# Mutating a nanobody against a glycosyltransferase 2-like domain

The surface this nanobody covers is a patchwork: a strand, the end of a helix and neighbouring loops, with charged side chains scattered around a few nonpolar ones. It belongs to a glycosyltransferase 2-like domain-containing protein from Thermoproteaceae, and the sequence here may be just one domain of that protein.

Target sequence: MMVKASVVWLNYNSMRFIDIAIKSLDSFLNLDFDGYELIVVDNTSTDGSFERIKKFIEEKRPSGVRVRVIRNERNLGYAGGMNVGWEARDPDSKYVAFVMDS

Starting nanobody (VHH): QVQLVESGGGLVQAEGSLRLSCLVSGDTSSVAIMGWYRQAPGKQREFVARIFDDGDTEYADSVRGRFTISKDNSKKTLYLQMGSLQPEDTAVYYCRLLGGRVYWGQGTQVTVSS

Modelled complex:
């Protein structure tokens, strides 16, 4: 219906470059594109980066894009983490972009 | 490992109601999304409804307002309350769970007669 594209944004232990990761995330929250969703997948980070990313999203309070946050039970690797995002996408989504936070 | 078992299907007259259940067994600690899909004879499996960890729900346009998805975490059970059923709702209904990977149930038949 509304969602035409899905952005899958994968996080794993990005605290060493958290400022860059947050800028990337912020950019994808503010795309000038109609009808997309952002699916943030965390591959069971242990360095505090997931908590920082969740806090940023909560404080940002995005209203123009549907945001979903999914935390995997364990590190599924790059392909596994991206597959979770793929499987979580809106059924009507026609395009998928895969983005790593690093 | 996760297993899904659907129940509650059957034969019902048009405008009738049914409630489907999906019993989830195994480790559900990482479940992100649970949902219902259906497949009519000769057609592709299609999305019906899904529910997220935070309780947010989404429905296919064809069932919005007639079907309600819900879950009971204490019973590890996903429900689909189906009201105002029409012959077009006739299908095998499948439970789907996303929790690290996709799991499917075996399906339960719903037949709506006119």
């Amino acid at each position: 219906m509304m969602v035409k594209a899905s952005v899958v944004w994968l996080n794993y232990n990005s605290m060493r470059f958290i400022d860059i990761a947050i800028k990337s995330l912020d950019s994808f929250l503010n795309l000038d594109f109609d009808g997309y969703e952002l699916i943030v997948v965390d591959n069971t980070s242990t360095d505090g980066s997931f908590e920082r990313i969740k806090k940023f999203i909560e404080e940002k309070r995005p209203s123009g894009v549907r945001v979903r946050v999914i935390r995997n039970e364990r590190n599924l690797g790059y392909a596994g983490g991206m597959n979770v995002g793929w499987e979580a996408r809106d059924p009507d989504s026609k395009y998928v972009a895969f983005v790593m936070d690093s | 490992q996760v297993q899904l078992v659907e129940s509650g299907g059957g034969l019902v007259q048009a405008e009738g109601s049914l409630r489907l259940s999906c019993l989830v067994s195994g480790d559900t600690s990482s479940v992100a999304i649970m949902g219902w899909y259906r497949q009519a004879p000769g057609k592709q499996r299609e999305f019906v409804a899904r529910i997220f960890d935070d309780g947010d729900t989404e429905y296919a346009d064809s069932v919005r307002g007639r079907f309600t998805i819900s879950k009971d975490n204490s019973k590890k059970t996903l429900y689909l309350q189906m009201g105002s059923l029409q012959p077009e709702d006739t299908a095998v209904y499948y439970c789907r769970l996303l929790g690290g990977r996709v799991y499917w149930g075996q399906g339960t038949q719903v037949t709506v007669s006119s």

On the target, the strand presents Arg68 and Ile70, the helix presents Glu87 and Ala88, and loops add Arg66, Glu73, Arg89, Asp90 and Pro91. The binder meets them with its three CDR loops and with framework residue Phe47, which rests on Pro91. Numbering runs sequentially along each chain and follows no antibody scheme.

Every structure and outcome here is computed from models of the interface, not measured. Each variant carries mutations in the binder and is compared with the parent, meaning the best design up to that point.

## S30G

Would S30G make the binder better? Probably not; predicted binding is worse. Ser30, in CDR1, packs against the target's Glu73, and with glycine there the binder has no reliable modelled placement. Glycine removes the side chain and loosens the backbone, and either could cost the loop its hold.

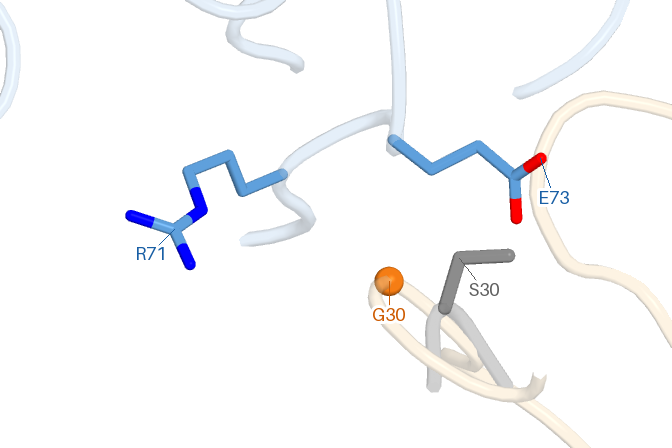
S30G near target Arg71 and Glu73, with the old side chain in gray, the new one in orange and target residues in blue. Here and below, any dashes link polar atoms that lie close in one sampled model; the text follows the consensus of the predictions, so the two can differ.

## R50S

Does R50S leave binding unchanged? No, predicted binding goes down. Arg50, in CDR2, hydrogen bonds to the backbone of target Ala88 and Arg89, while sitting near the like-charged Arg66. The serine variant docks without confidence. Serine removes the repulsion but is probably too short to reach that backbone.

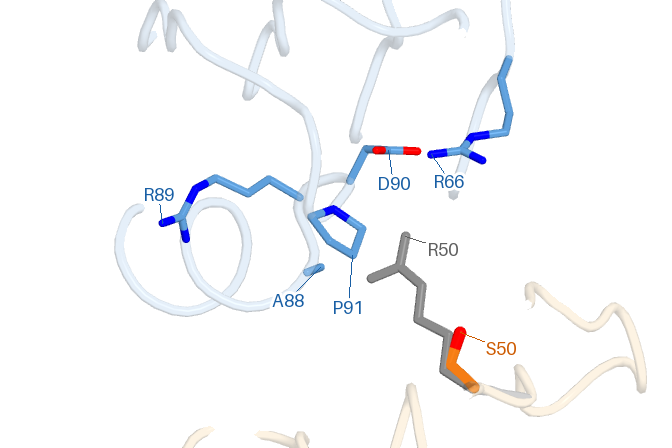
R50S, laid onto the parent's pose, with target Arg66, Ala88, Arg89, Asp90 and Pro91.

## I33F

Could I33F weaken the interaction? Yes, the prediction is that it does. Ile33, in CDR1, lies against the target's Ala88, and phenylalanine leaves the arrangement of the complex uncertain. A flat, purely nonpolar ring may be a poor substitute here, though the contacts do not show why.

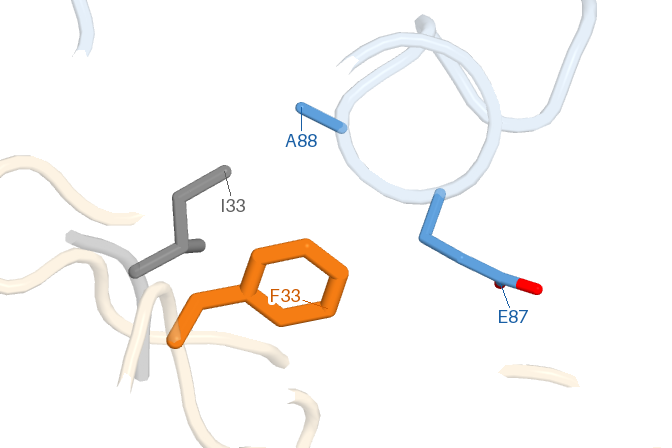
I33F beside target Glu87 and Ala88.

## L98F

What should we expect from L98F? Probably weaker binding. Leu98, in CDR3, packs against Glu87 and Ala88 on the target's helix. With phenylalanine, no convincing complex emerges. Both residues are hydrophobic, so shape is the likely issue: a rigid ring may not settle where leucine does.

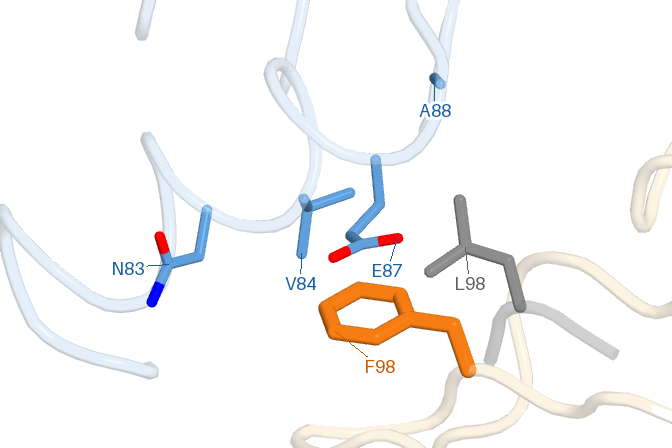
L98F with target Asn83, Val84, Glu87 and Ala88.

## A32S

Is A32S better, worse or a tie? A predicted tie. Ala32, in CDR1, packs against the target's Ile70, while serine only grazes it. A hydroxyl has little to offer a hydrocarbon neighbour, but this small change seems tolerated. The parent keeps alanine.

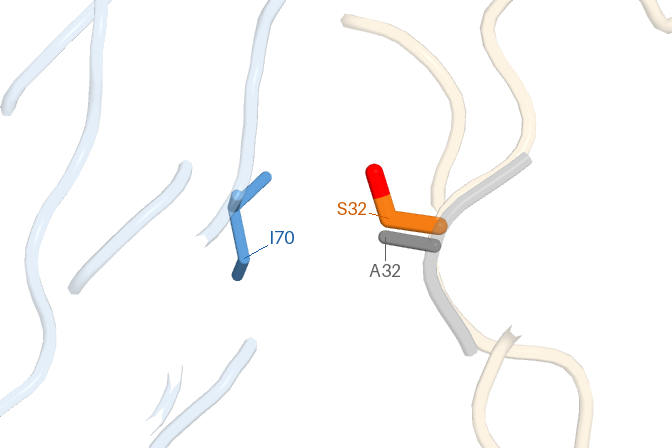
A32S next to target Ile70.

## F52L

Does F52L strengthen, weaken or preserve binding? It weakens it, by this estimate. Phe52, in CDR2, rests on the target's Arg68, and the leucine variant finds no dependable position. Aromatic rings pair well with arginine's flat, charged tip, which suggests that hydrophobicity alone is not enough here.

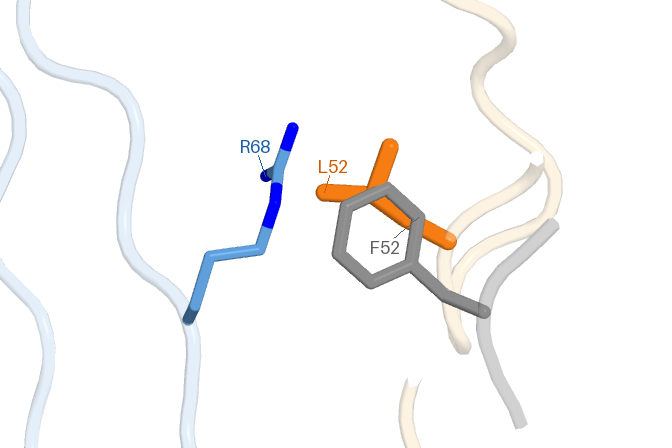
F52L beside target Arg68.

## D56Y

Would D56Y improve the binder? Probably not; it looks worse in the model. Asp56, in CDR2, forms a salt bridge with the target's Arg68. With tyrosine, the docking becomes doubtful. A ring could in principle lie against arginine, but this position appears to need the negative charge.

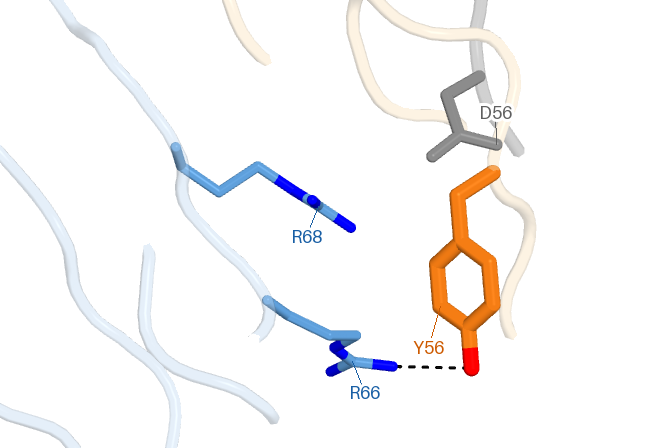
D56Y with target Arg66 and Arg68.

## V102P

Does binding stay the same with V102P? No, it is predicted to fall. Val102, in CDR3, packs against the target's Glu87, and the proline variant cannot be placed with confidence. Proline restricts the backbone and removes its hydrogen bond donor, so it may distort the loop as well as this contact.

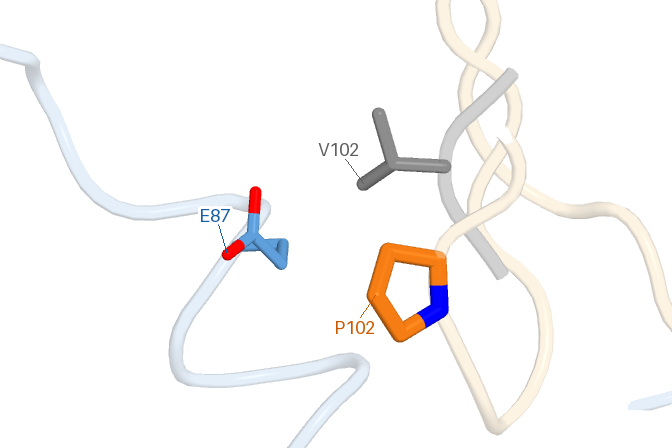
V102P next to target Glu87.

## R96L

Could R96L loosen the binder's hold? Yes, it likely does. Arg96, in CDR3, engages the target's Glu87 through both a salt bridge and a hydrogen bond to its backbone. Leucine's side chain can make neither, which plausibly explains why this variant has no settled position on the target.

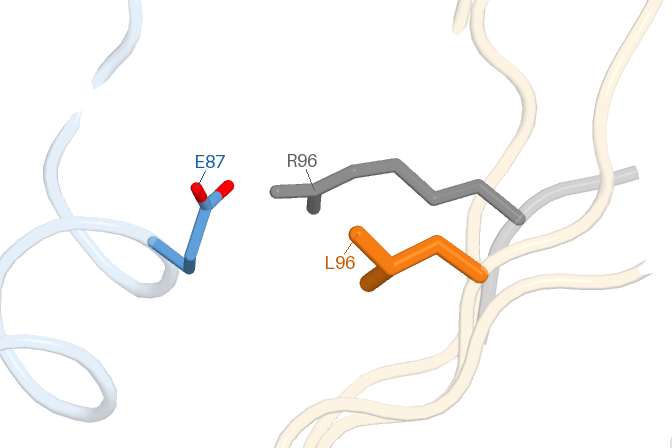
R96L beside target Glu87.

## D27E+S30G+V102I

What is D27E+S30G+V102I expected to do to binding? Probably weaken it. In the parent, CDR1's Asp27 has no consistent target contact, Ser30 touches target Glu73, and Val102 touches target Glu87. The variant yields no trustworthy complex. S30G is already unfavourable alone, so the two conservative mutations cannot be judged separately.

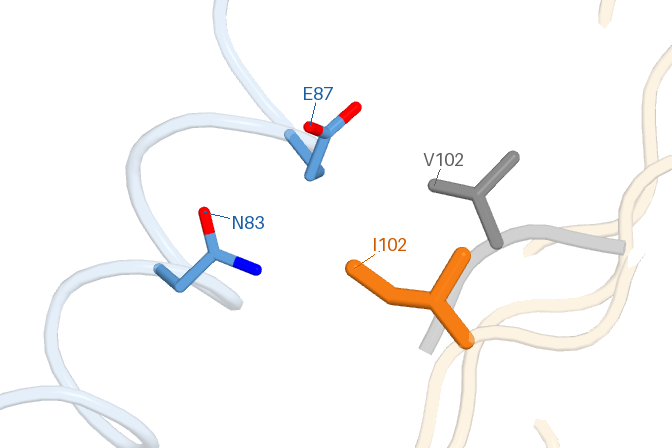
V102I with target Asn83 and Glu87.

## R50Y

Does R50Y come out better, worse or tied? Worse, in the prediction. Arg50's hydrogen bonds to the backbone of target Ala88 and Arg89 again give way to an uncertain pose. Since both a small and a large hydroxyl-bearing residue fall short, arginine's flexible reach and multiple donors probably matter more than bulk.

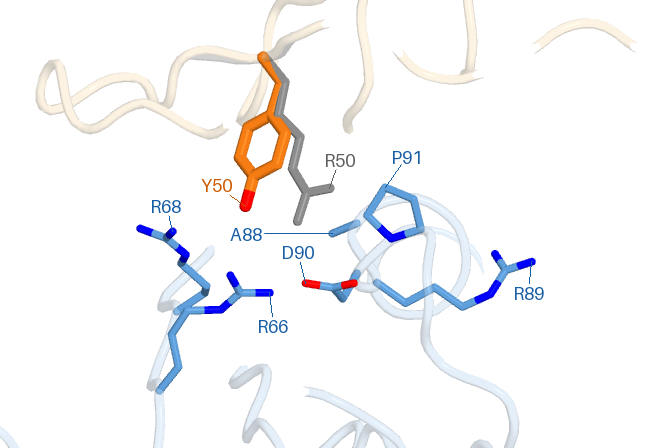
R50Y, laid onto the parent's pose, with target Arg66, Arg68, Ala88, Arg89, Asp90 and Pro91.

## R50S+E58Y+L98F

What is the best estimate for R50S+E58Y+L98F? Weaker predicted binding. Two mutations that each fare poorly alone are joined by the replacement of CDR2's Glu58, which forms salt bridges with target Arg66 and Arg68 while lying near the like-charged Asp90. The model offers no firm placement. Losing those bridges could hurt, but E58Y's share is unknown.

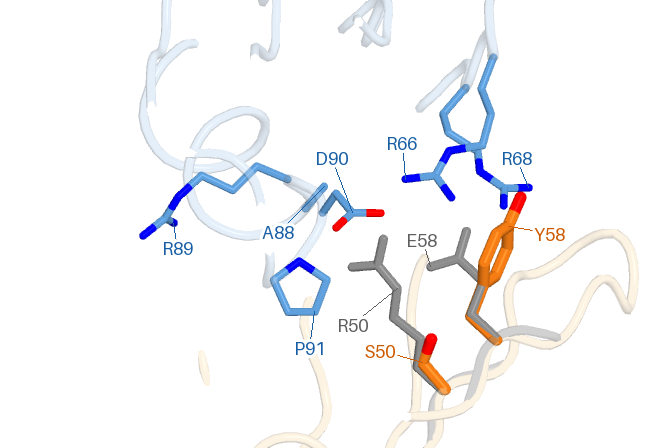
E58Y and R50S, laid onto the parent's pose, with target Arg66, Arg68, Ala88, Arg89, Asp90 and Pro91.

## I33Y+F52W+T57I

Would I33Y+F52W+T57I make the binder better? Probably yes, and by a large predicted margin. Where Ile33 packs against target Ala88, Tyr33 hydrogen bonds to the backbone of Glu87. Where Phe52 meets only target Arg68, Trp52 spreads across Arg68, Ile70 and Ala88. Position 57, in CDR2, has no steady contact as either threonine or isoleucine.

Elsewhere, binder Ser29 gains a hydrogen bond to target Glu73, and Arg96 loses its bond to the Glu87 backbone while keeping the salt bridge. Tyrosine's hydroxyl may supply what Phe33 lacks, and tryptophan's broader ring seems suited to spanning strand and helix, but no mutation can be credited individually. All three enter the new parent.

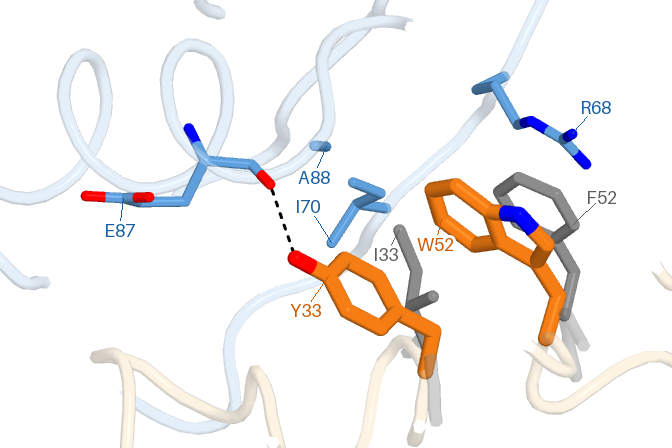
F52W and I33Y with target Arg68, Ile70, Glu87 and Ala88.

## G99S

Does G99S leave binding unchanged? No, predicted binding goes up. Position 99, in CDR3, makes no steady target contact before or after, yet binder Ser30 gains a hydrogen bond to target Glu73. The effect looks indirect, perhaps through a less flexible CDR3, and the contacts do not establish the cause. G99S is carried forward.

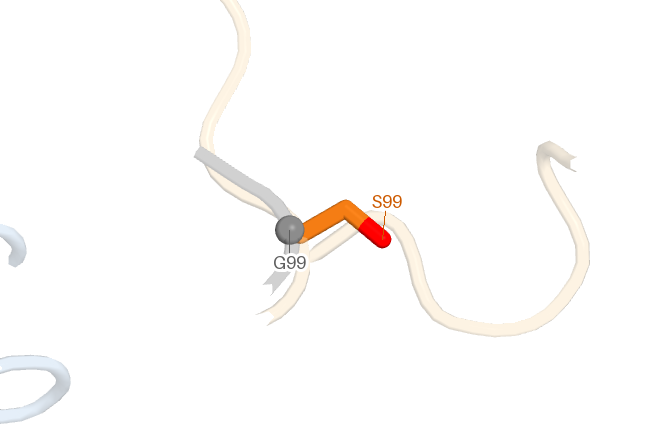
G99S, with no target residue close enough to be drawn.

## S30F+L98F+G100Y

Could S30F+L98F+G100Y weaken the interaction? Yes, and the predicted drop is large. In the parent, Ser30 packs against and hydrogen bonds to target Glu73, Leu98 lies on Glu87 and Ala88, and CDR3's Gly100 just brushes Leu76 and Val84. With all three rings installed, the binder has no credible docking. L98F is a suspect given its earlier result, but this variant cannot apportion blame.

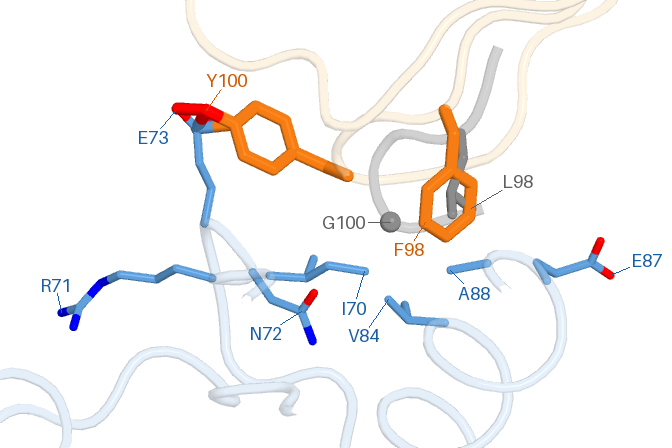
L98F and G100Y with target Ile70, Arg71, Asn72, Glu73, Val84, Glu87 and Ala88.

## V102N

What should V102N do to binding? Probably weaken it greatly. Val102's packing against the target's Glu87 gives way to a complex the model cannot pin down. Asparagine is similar in size but polar and unbranched at the beta carbon. Together with the proline result, this suggests that valine suits both the local backbone and the nonpolar stem of the glutamate.

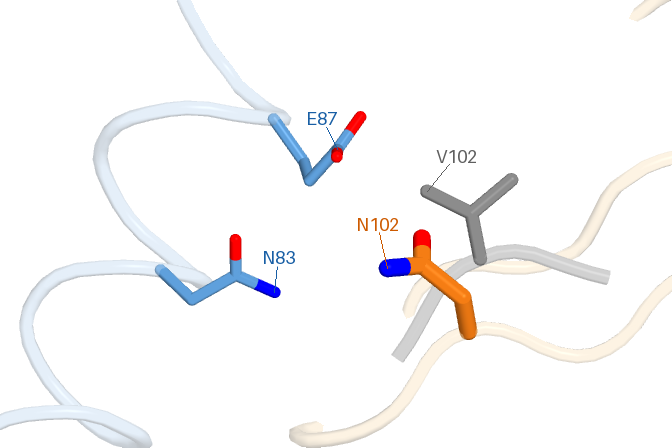
V102N with target Asn83 and Glu87.

## S30F

Is S30F alone better, worse or a tie? Better, by prediction. Ser30's hydrogen bond to target Glu73 goes, but Phe30 packs against both Asn72 and Glu73. With glycine worse and phenylalanine better, this position seems to reward contact area more than a hydroxyl. The earlier loss with S30F+L98F+G100Y therefore probably involves the CDR3 mutations. S30F joins the parent.

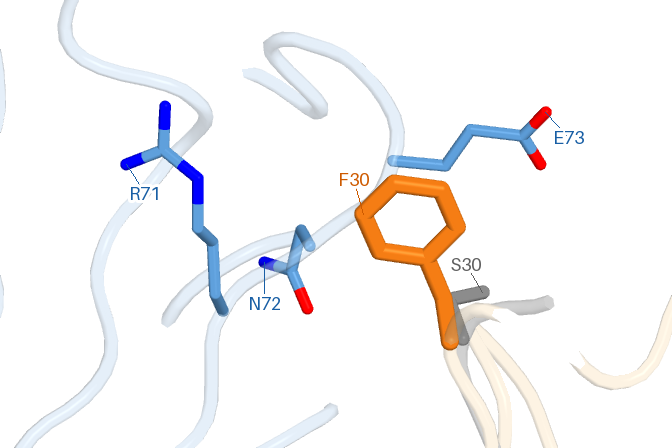
S30F with target Arg71, Asn72 and Glu73.

## G100L

Does G100L strengthen, weaken or preserve binding? It weakens it sharply, by this estimate. Gly100 skims target Asn72, Leu76 and Val84, whereas Leu100 packs against Arg74 and Leu76.

CDR1's contacts also change. Binder Ser29 picks up a hydrogen bond to target Glu73, Phe30 reaches Arg71, and Asp27 is no longer near the like-charged Glu73, but Ala32 loses Ile70. Most of this sounds helpful, so the contacts do not explain the drop. The loop may need glycine's small size or backbone freedom, which would also fit the loss in the G100Y-containing variant. The parent keeps Gly100.

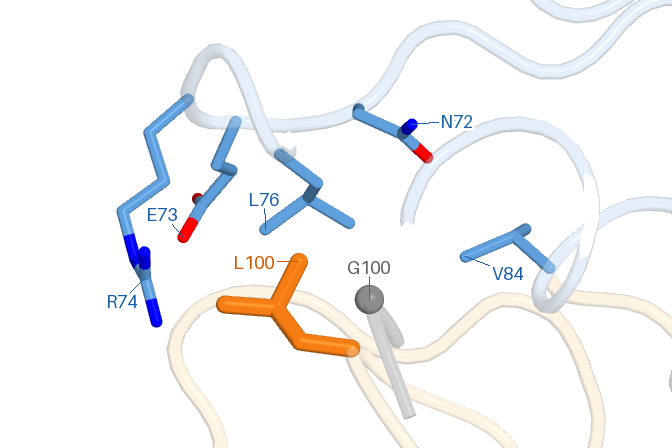
G100L with target Asn72, Glu73, Arg74, Leu76 and Val84.

## What this target wants from a binder

The best design overall is S30F+I33Y+F52W+T57I+G99S. Its interface is modelled with confidence, and its predicted binding is far better than that of the starting nanobody.

Final sequence: QVQLVESGGGLVQAEGSLRLSCLVSGDTSFVAYMGWYRQAPGKQREFVARIWDDGDIEYADSVRGRFTISKDNSKKTLYLQMGSLQPEDTAVYYCRLLSGRVYWGQGTQVTVSS

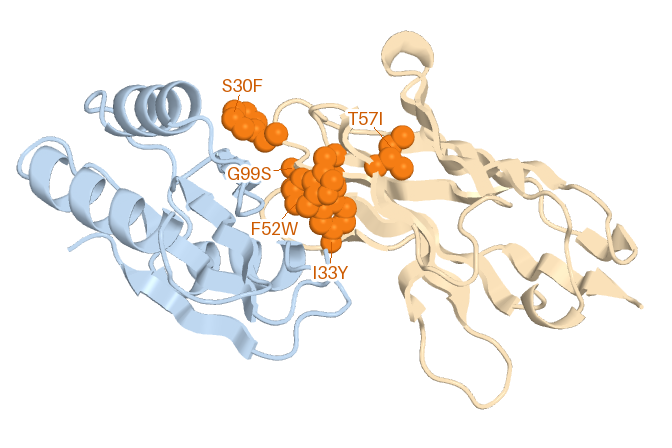
The whole final complex, with the target in pale blue, the binder in pale orange and side chains that differ from the start as orange spheres.

The predictions favor keeping the binder's charged anchors: Asp56 against target Arg68, Arg96 against Glu87, and Arg50 reaching the backbone of Ala88 and Arg89. Glu58 also bridges target Arg66 and Arg68, though it is never mutated alone. A nearby like charge, as at Arg50, is not reason enough to remove a residue.

Aromatic rings are favored at particular sites. Binder Phe30 covers the target's Asn72 and Glu73, Trp52 spans Arg68, Ile70 and Ala88, and Tyr33 offers a hydrogen bond to the Glu87 backbone. The support for Trp52 and Tyr33 is shared with Ile57, since they arrive together. Framework Phe47 stays on target Pro91, untested, and binder position 32 accepts alanine or serine beside Ile70.

In CDR3, the models prefer aliphatic Leu98 and Val102 against the target's helix, serine at 99 and glycine at 100. They argue against neutralizing the charged anchors, and against glycine at 30, phenylalanine at 33 or 98, leucine at 52 or 100, and proline or asparagine at 102.